# Editing a helical minibinder against ubiquitin-conjugating enzyme E2 G2

The starting design was a 66-residue minibinder whose first and third helices lay across the β-sheet and neighbouring loops of its target, ubiquitin-conjugating enzyme E2 G2.

Target sequence: MAEYKQLTLNPPEGIVAGPMNEENFFEWEALIMGPEDTCFEFGVFPAILSFPLDYPLSPPKMRFTCEMFHPNIYPDGRVCISILHAPGDDPMGYESSAERWSPVQSVEKILLSVVSMLAEPNDESGANVDASKMWRDDREQFYRIAKQTVQKSLGL

Starting design: MTKAEKVHLKVQEIVQDAARREHDGEEAEINYIIEQMEIAVEQLEMHEERTFLRMYIRQFRRYVAR

The two are predicted to dock like this:
């Protein structure tokens, strides 16, 4: 509840997020604009955040509901970044310096981390093997495919 | 249907309508899309739906202005 009010009053640039309805604050919708001067610029990317019953002890899960091509996003849209995992839950072997989930994190911090992930792709998690390989080995093709998903996000 | 899905379907409808018309170049087509979305914003009942559609308007405006 308090986080929803904060996001509504002081939204981060390019992000809108909130509960799907007034009766269930454990499911949120988000729209994330692609960061300027990146291969995702101009995109509008919807996502769902699903909160566990023990939130904020455990992090929410986040899934894009549109087509995404990114090393840290599974082909089915699930987001795989370090802030969404507690220190004892390290399925991808994140670096020790990577910020992990803790109860003092926030939805805003998660969303800003996702924007940062879009702006600066990396092969840290390897959630999408094809995207990770292409990011390393054929950056131009990576950009072409990513820009195609931007067009699809706009209904083009 | 989620608010994002409803708004995206509306954007697709407008984009597809624009694609069936003749325009004097890409800029004119995109400006037509923006105009139709601005009209549609006023027809949406929920504030959150209007906010979602305005994000698409912002991105289309940025695209045409680059």
């Amino acid at each position: 509840m308090a986080e929803y009010k904060q996001l509504t009053l002081n939204p981060p640039e390019g992000i809108v997020a909130g509960p799907m309805n007034e009766e269930n604050f454990f499911e949120w919708e988000a729209l994330i604009m692609g960061p300027e001067d990146t291969c995702f610029e101009f995109g509008v990317f919807p996502a769902i955040l699903s909160f566990p019953l023990d939130y904020p002890l455990s992090p929410p899960k986040m899934r894009f509901t549109c087509e995404m091509f990114h090393p840290n996003i599974y082909p089915d849209g699930r987001v795989c970044i370090s802030i969404l995992h507690a220190p004892g839950d390290d399925p991808m072997g994140y670096e020790s310096s990577a910020e992990r989930w803790s109860p003092v994190q926030s939805v805003e911090k998660i969303l800003l981390s996702v924007v940062s992930m879009l702006a600066e792709p990396n092969d840290e998690s390897g959630a999408n093997v094809d995207a990770s390989k292409m990011w390393r080995d054929d950056r131009e093709q990576f950009y072409r495919i990513a820009k195609q998903t931007v067009q699809k996000s706009l209904g083009l | 249907m989620t608010k994002a899905e409803k708004v995206h379907l509306k954007v697709q409808e407008i984009v597809q309508d624009a694609a069936r018309r003749e325009h004097d170049g890409e800029e004119a087509e995109i400006n037509y899309i923006i105009e139709q979305m601005e009209i549609a914003v006023e027809q949406l009942e929920m504030h959150e739906e209007r906010t979602f559609l305005r994000m698409y308007i912002r991105q289309f405006r940025r695209y045409v202005a680059r």

On binder helix 3, Phe52, Met55 and Tyr56 covered a hydrophobic patch formed by target Val16, Leu31, Met33 and Val44. Further along, binder Arg62 paired with target Glu13 and Glu36. Helix 1 stretched from target Glu29 to the target's C-terminus.

All structures and effects described here are model-based predictions, untested by experiment. Each variant was made from and compared with the reference, the best design up to that point.

## p.Ala4Glu/p.Gln12Arg

The p.Ala4Glu/p.Gln12Arg variant was predicted to weaken binding. Binder Glu4 kept the backbone hydrogen bond to target Glu29 and reached target Leu31 and Pro46, while binder Arg12 found no lasting partner. A carboxylate may be poorly suited to a spot between hydrophobic groups and another acid, although neither edit was tested alone. The starting design remained the reference.

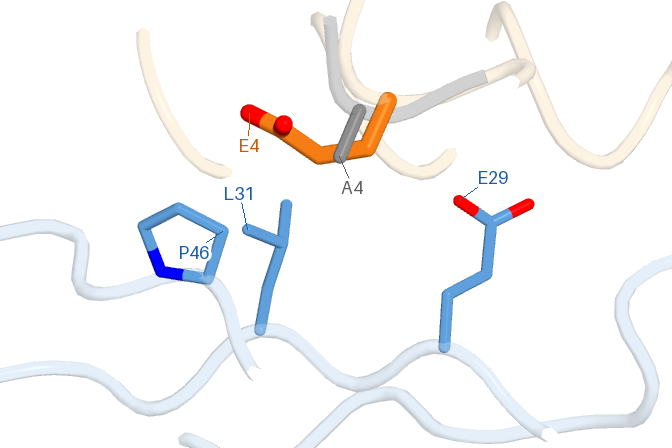
The p.Ala4Glu edit, with the old side chain in gray, the new one in orange, and target Glu29, Leu31 and Pro46 in blue. Dashes in these pictures mark polar contacts in a single prediction; the text goes by what most predictions agree on, which may be fewer bonds.

## p.Ala4Pro/p.Arg62His

Predicted binding weakened greatly with p.Ala4Pro/p.Arg62His. Proline has no amide hydrogen, and the backbone hydrogen bonds from binder positions 3 and 4 to target Glu29 disappeared. Binder His62 still touched target Phe42 but lacked arginine's salt bridges to target Glu13 and Glu36. Either loss could have mattered, and both edits were dropped.

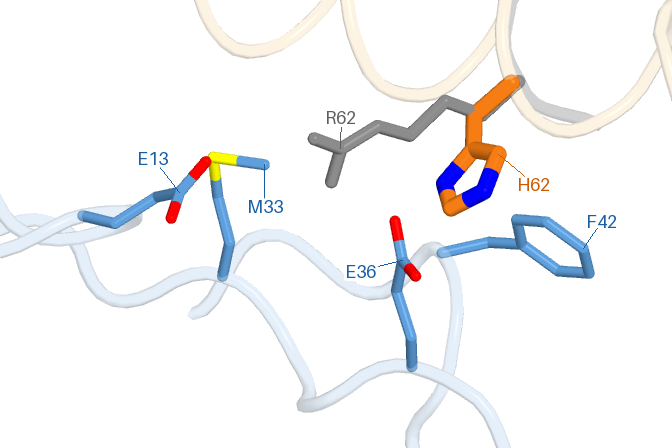
The p.Arg62His edit beside target Glu13, Met33, Glu36 and Phe42.

## p.Phe52Ala/p.Tyr63Phe

Together, p.Phe52Ala/p.Tyr63Phe were predicted to weaken binding severely and were discarded. Binder Phe52 had rested on target Val16, Glu29 and Leu31, whereas alanine only grazed the leucine. Binder Phe63 preserved the contact with target Phe42, so the missing ring at position 52 seemed the likelier cause. Binder Lys3 also lost its salt bridge to target Glu29.

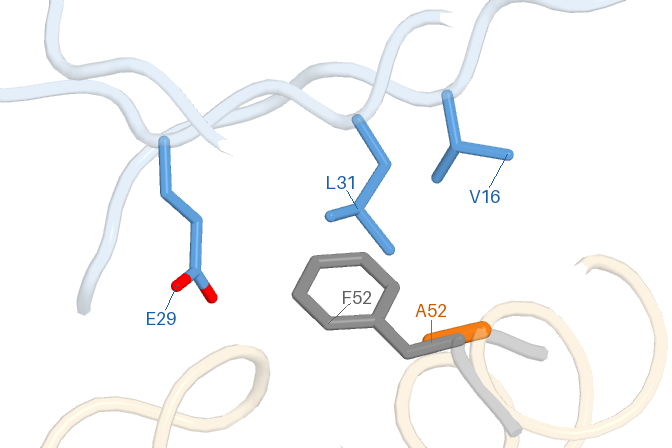
The p.Phe52Ala edit over target Val16, Glu29 and Leu31.

## p.Ala4Met/p.Gln59Arg

The p.Ala4Met/p.Gln59Arg variant was predicted to strengthen binding and became the reference. Binder Met4 retained the backbone hydrogen bond to target Glu29 and laid its longer side chain against target Val16 and Ala17. Binder Gln59 had hydrogen-bonded to the backbone of target Phe42 and Gly43. Arginine instead bonded to the backbone of target Gly34 and formed a salt bridge with target Glu13.

The binder also shifted, bringing its His8 against target Leu31 and Val44 and its Lys3 to target Tyr4. Added nonpolar contact and a positive charge beside acidic loops plausibly helped, but their contributions could not be separated.

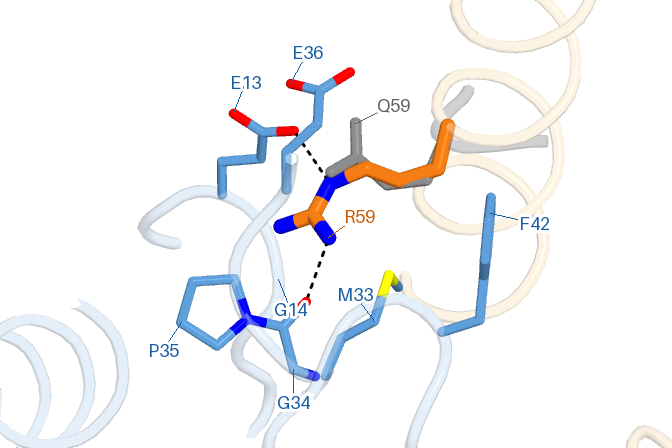
The p.Gln59Arg edit near target Glu13, Met33, Gly34 and Glu36, with the old binder superimposed on the new pose.

## p.Thr51Phe/p.Arg62Lys

Much weaker binding was predicted for p.Thr51Phe/p.Arg62Lys, leaving the reference unchanged. Binder Phe51 touched target Pro11 but lost threonine's contact with target Val16. Binder Lys62 paired with target Glu36 but no longer with target Glu13. Lysine preserves the charge, yet may bridge separate acids less readily than arginine's broad guanidinium group.

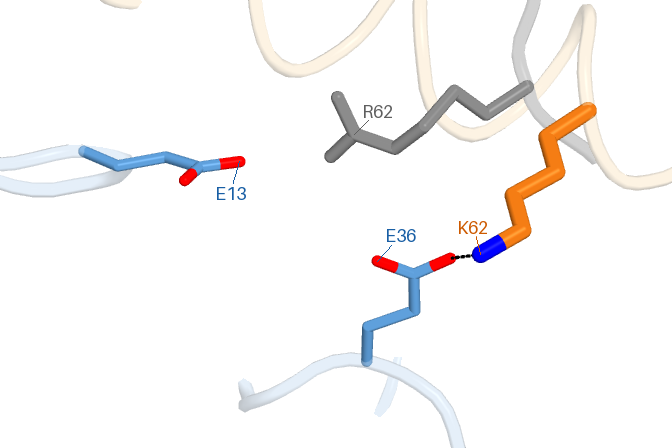
The p.Arg62Lys edit with target Glu13 and Glu36.

## p.Thr2Lys/p.Thr51Ala

The edits p.Thr2Lys/p.Thr51Ala were predicted to weaken binding sharply and were not kept. Binder Thr2 had hydrogen-bonded to target Glu29, which lysine merely brushed despite its complementary charge. Binder Ala51 gave up the contacts with target Pro11 and Val16. Threonine's compact, branched shape may have suited both sites.

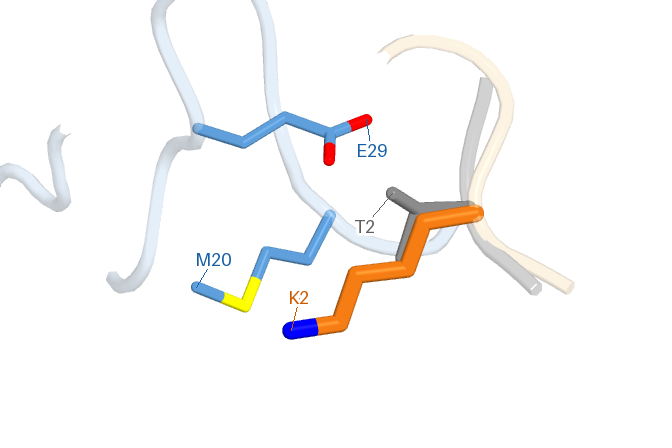
The p.Thr2Lys edit near target Met20 and Glu29.

## p.His47Glu/p.Phe52Glu

With p.His47Glu/p.Phe52Glu, predicted binding was far weaker, and the reference stood. The variant could not be placed reliably, so its contacts were unknown. Binder His47 had bonded to the backbone of target Thr8, and binder Phe52 had covered target Val16, Leu31, Met33 and Val44. Burying a charge in that patch would probably be costly.

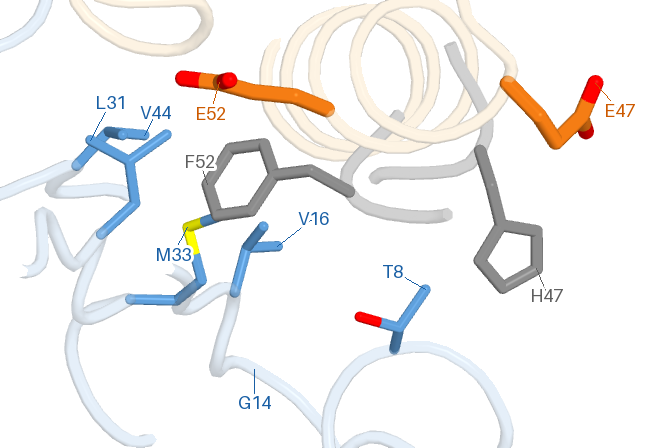
The p.His47Glu/p.Phe52Glu edits with target Thr8, Val16, Leu31, Met33 and Val44.

## p.Arg59Lys/p.Arg62His

The p.Arg59Lys/p.Arg62His pair was predicted to weaken binding greatly and was set aside. Binder Lys59 kept only its contact with target Met33, while binder His62 offered a hydrogen bond to target Glu36. Neither paired with target Glu13, and the bond to the backbone of target Gly34 vanished. The shorter side chains apparently could not reproduce the arginines' polar network.

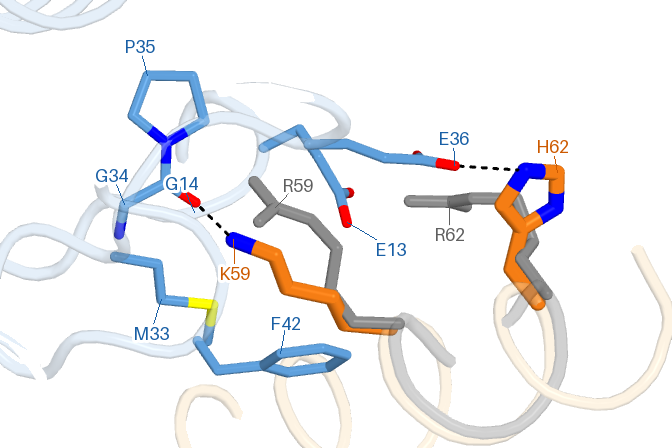
The p.Arg59Lys/p.Arg62His edits facing target Glu13, Met33, Gly34 and Glu36.

## p.Arg62Met/p.Arg66Lys

A large loss of predicted binding followed p.Arg62Met/p.Arg66Lys, and neither edit was retained. No dependable bound arrangement emerged. In the reference, binder Arg62 paired with target Glu13 and Glu36, and binder Arg66 with target Glu36 and Asp37. Methionine cannot form salt bridges, and lysine may have replaced arginine imperfectly.

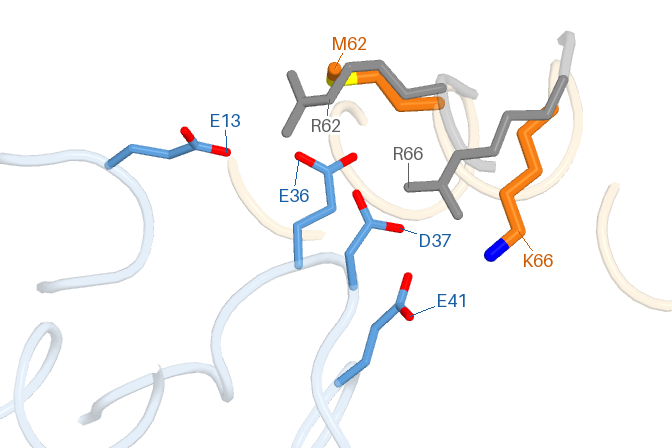
The p.Arg62Met/p.Arg66Lys variant overlaid on the reference pose, with target Glu13, Glu36, Asp37 and Glu41.

## p.Gln12His/p.Gln16Glu

The p.Gln12His/p.Gln16Glu variant was predicted to weaken binding severely and was dropped. Its position on the target was uncertain. The binder's glutamines had hydrogen-bonded to the target backbone, position 12 at Ser153 and position 16 at Leu154 and Gly155. Glutamate lacks the amide's hydrogen-bond donor and histidine has a different geometry, which may have disrupted this attachment.

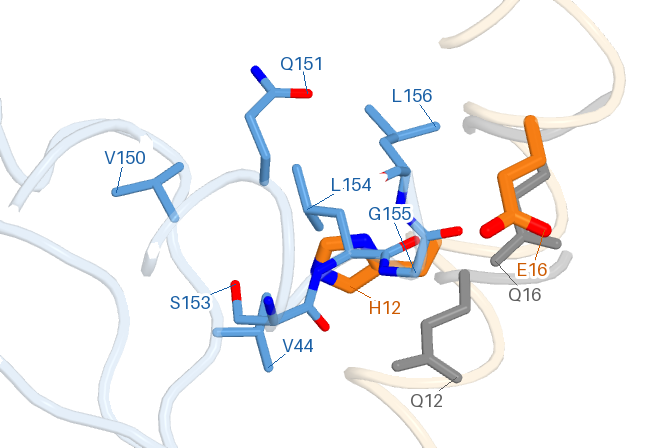
The p.Gln12His/p.Gln16Glu variant overlaid on the reference pose, beside target Ser153, Leu154 and Gly155.

## p.Gln12Trp/p.Tyr56Glu

Binding was predicted to be much weaker with p.Gln12Trp/p.Tyr56Glu, so the reference was kept. With no trustworthy placement, only the earlier contacts offered clues. Binder Tyr56 had covered target Met33, Phe42 and Val44, a nonpolar surface ill suited to glutamate. Tryptophan at binder position 12 may also have disturbed the bond to target Ser153.

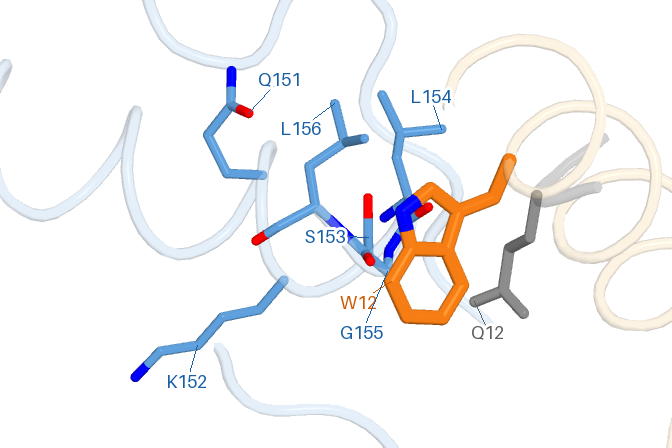
The p.Gln12Trp edit overlaid on the reference pose, near target Lys152, Ser153 and Leu154.

## p.Gln12His/p.Arg66His

Combining p.Gln12His/p.Arg66His was predicted to weaken binding greatly, and neither edit went forward. The bound geometry was again unresolved. Histidine is short and mostly uncharged at neutral pH, so it probably could not replace binder Arg66 against target Glu36 and Asp37. The edit at position 12 could also have contributed.

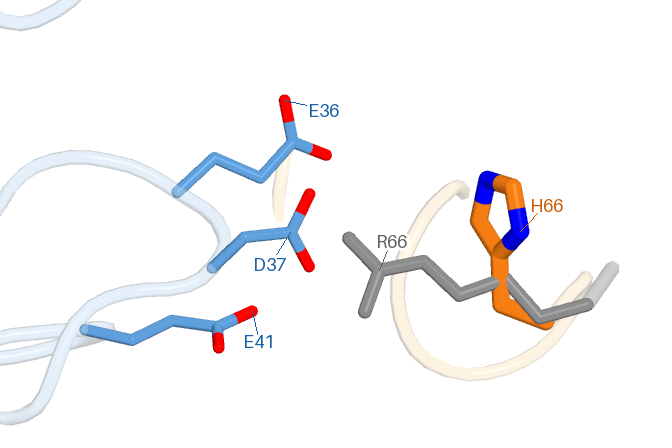
The p.Arg66His edit overlaid on the reference pose, with target Glu36, Asp37 and Glu41.

## p.Lys3Arg/p.Glu48Ala

Weaker binding was predicted for p.Lys3Arg/p.Glu48Ala, which was not adopted. Binder Arg3 maintained a hydrogen bond to target Tyr4, but binder Ala48 lost glutamate's bond to that tyrosine. Nearby, binder His47 and Thr51 lost contact with target Thr8 and Val16, respectively, suggesting that the start of helix 3 had loosened.

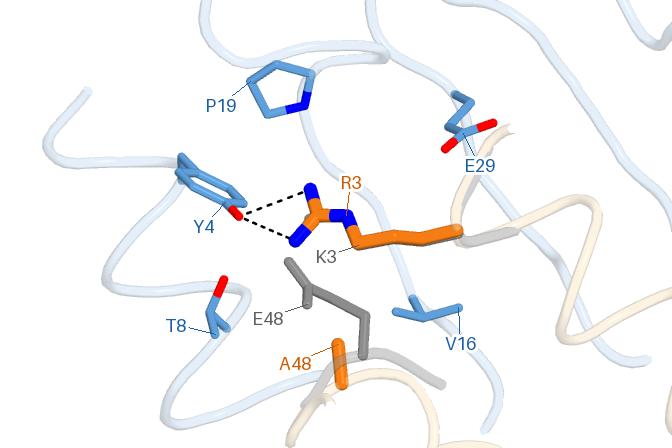
The p.Lys3Arg/p.Glu48Ala edits near target Tyr4, Thr8 and Val16.

## p.Lys3Arg/p.Arg66Glu

The p.Lys3Arg/p.Arg66Glu variant was predicted to weaken binding and was discarded. Here binder Arg3 bonded to the backbone of target Pro19 instead of to target Tyr4. Charge reversal at binder position 66 removed the salt bridges with target Glu36 and Asp37 and probably introduced repulsion.

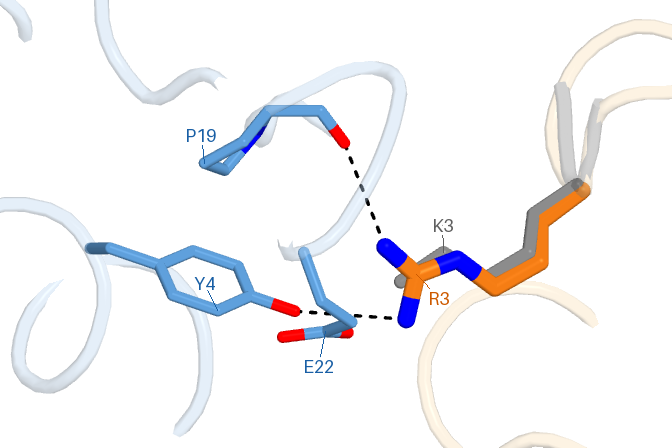
The p.Lys3Arg edit among target Tyr4, Pro19 and Glu22.

## p.Val15Ile/p.Val64Leu

Predicted binding strengthened with p.Val15Ile/p.Val64Leu, and this variant became the reference. Binder Ile15 lay against target Leu154 and Leu156, as valine had, while binder position 64 made no persistent target contact before or after. Isoleucine may have filled the space better, and leucine generally favors helices more than valine does. The contacts alone did not explain the gain.

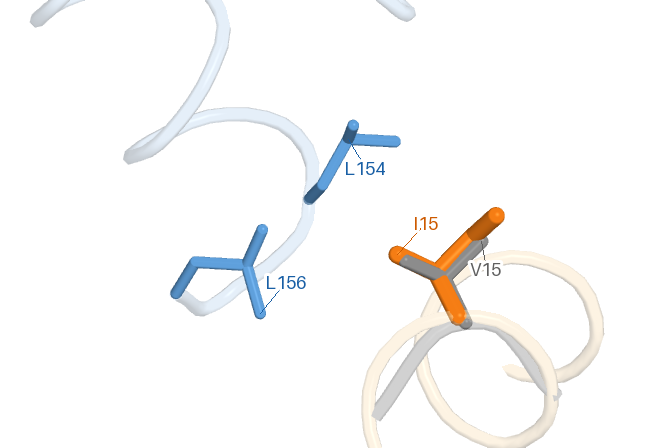
The p.Val15Ile edit against target Leu154 and Leu156.

## p.His8Leu/p.Glu45Asp

The edits p.His8Leu/p.Glu45Asp were predicted to weaken binding and were not kept. Binder Leu8 still met target Val44 and Pro46 but lost histidine's contact with target Leu31 and its hydrogen bond to the backbone of target Ser153. Binder position 45 stayed off the interface, so histidine's combination of packing and polarity was probably the greater loss.

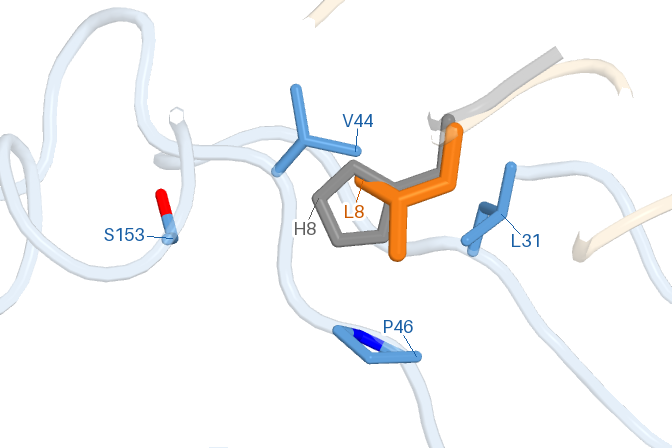
The p.His8Leu edit with target Leu31, Val44, Pro46 and Ser153.

## p.Val41Ile/p.Phe60Leu

Predicted binding was essentially unchanged by p.Val41Ile/p.Phe60Leu, and the reference was not replaced. Binder position 41, on helix 2, lay outside the interface. Binder Leu60 touched target Phe42 as phenylalanine had, suggesting that this contact did not require an aromatic ring.

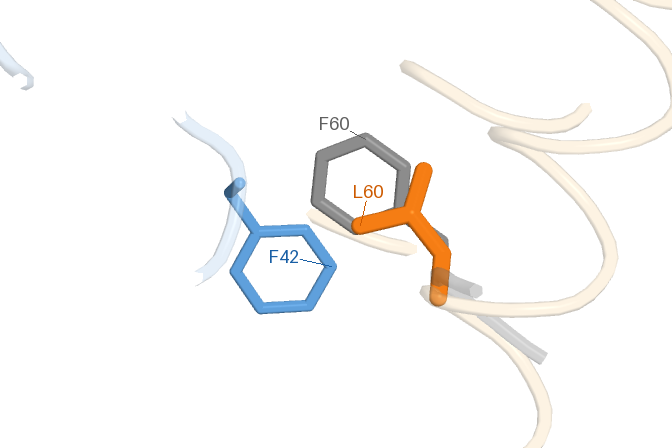
The p.Phe60Leu edit beside target Phe42.

## p.Phe52Leu/p.Phe60Tyr

The p.Phe52Leu/p.Phe60Tyr variant was predicted to weaken binding sharply and was dropped. It yielded no reliable model of the complex. Leucine may have covered the central hydrophobic patch less fully than binder Phe52, or the added hydroxyl at binder position 60 may have fitted poorly near target Phe42.

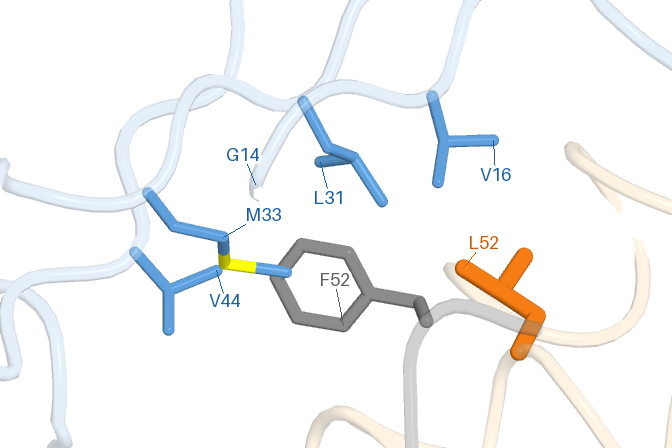
The p.Phe52Leu edit over target Val16, Leu31, Met33 and Val44.

## The final design and what the target favors

The best design carried p.Ala4Met/p.Val15Ile/p.Gln59Arg/p.Val64Leu. It was predicted to bind far more strongly than the starting design, and its interface was modelled with confidence.

Final design: MTKMEKVHLKVQEIIQDAARREHDGEEAEINYIIEQMEIAVEQLEMHEERTFLRMYIRRFRRYLAR

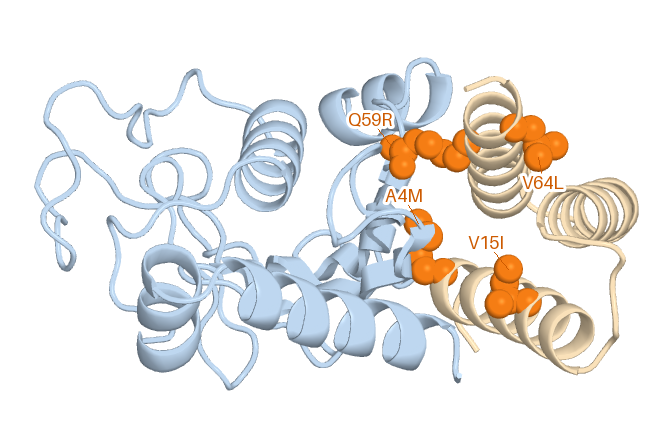
The final complex, with the target in pale blue, the binder in pale orange and side chains that differ from the start as orange spheres.

Because the edits came in pairs, preferences at single positions remained inferences. The predictions favored an aromatic centre, with binder Phe52 and Tyr56 covering target Val16, Leu31, Met33, Phe42 and Val44. Beside it, they favored arginines at binder positions 59, 62 and 66, facing target Glu13, Glu36, Asp37 and Glu41.

Along helix 1, they favored nonpolar side chains at positions 4 and 15, namely methionine and isoleucine, with binder His8, Gln12 and Gln16 hydrogen-bonding to the target's C-terminal backbone. Binder Thr2, His47, Glu48 and Thr51 supported the rim, and position 60 accepted phenylalanine or leucine.

The predictions argued against shrinking or charging the central aromatics, replacing the arginines even with lysine, putting proline at position 4, and stripping hydrogen-bonding groups from the rim.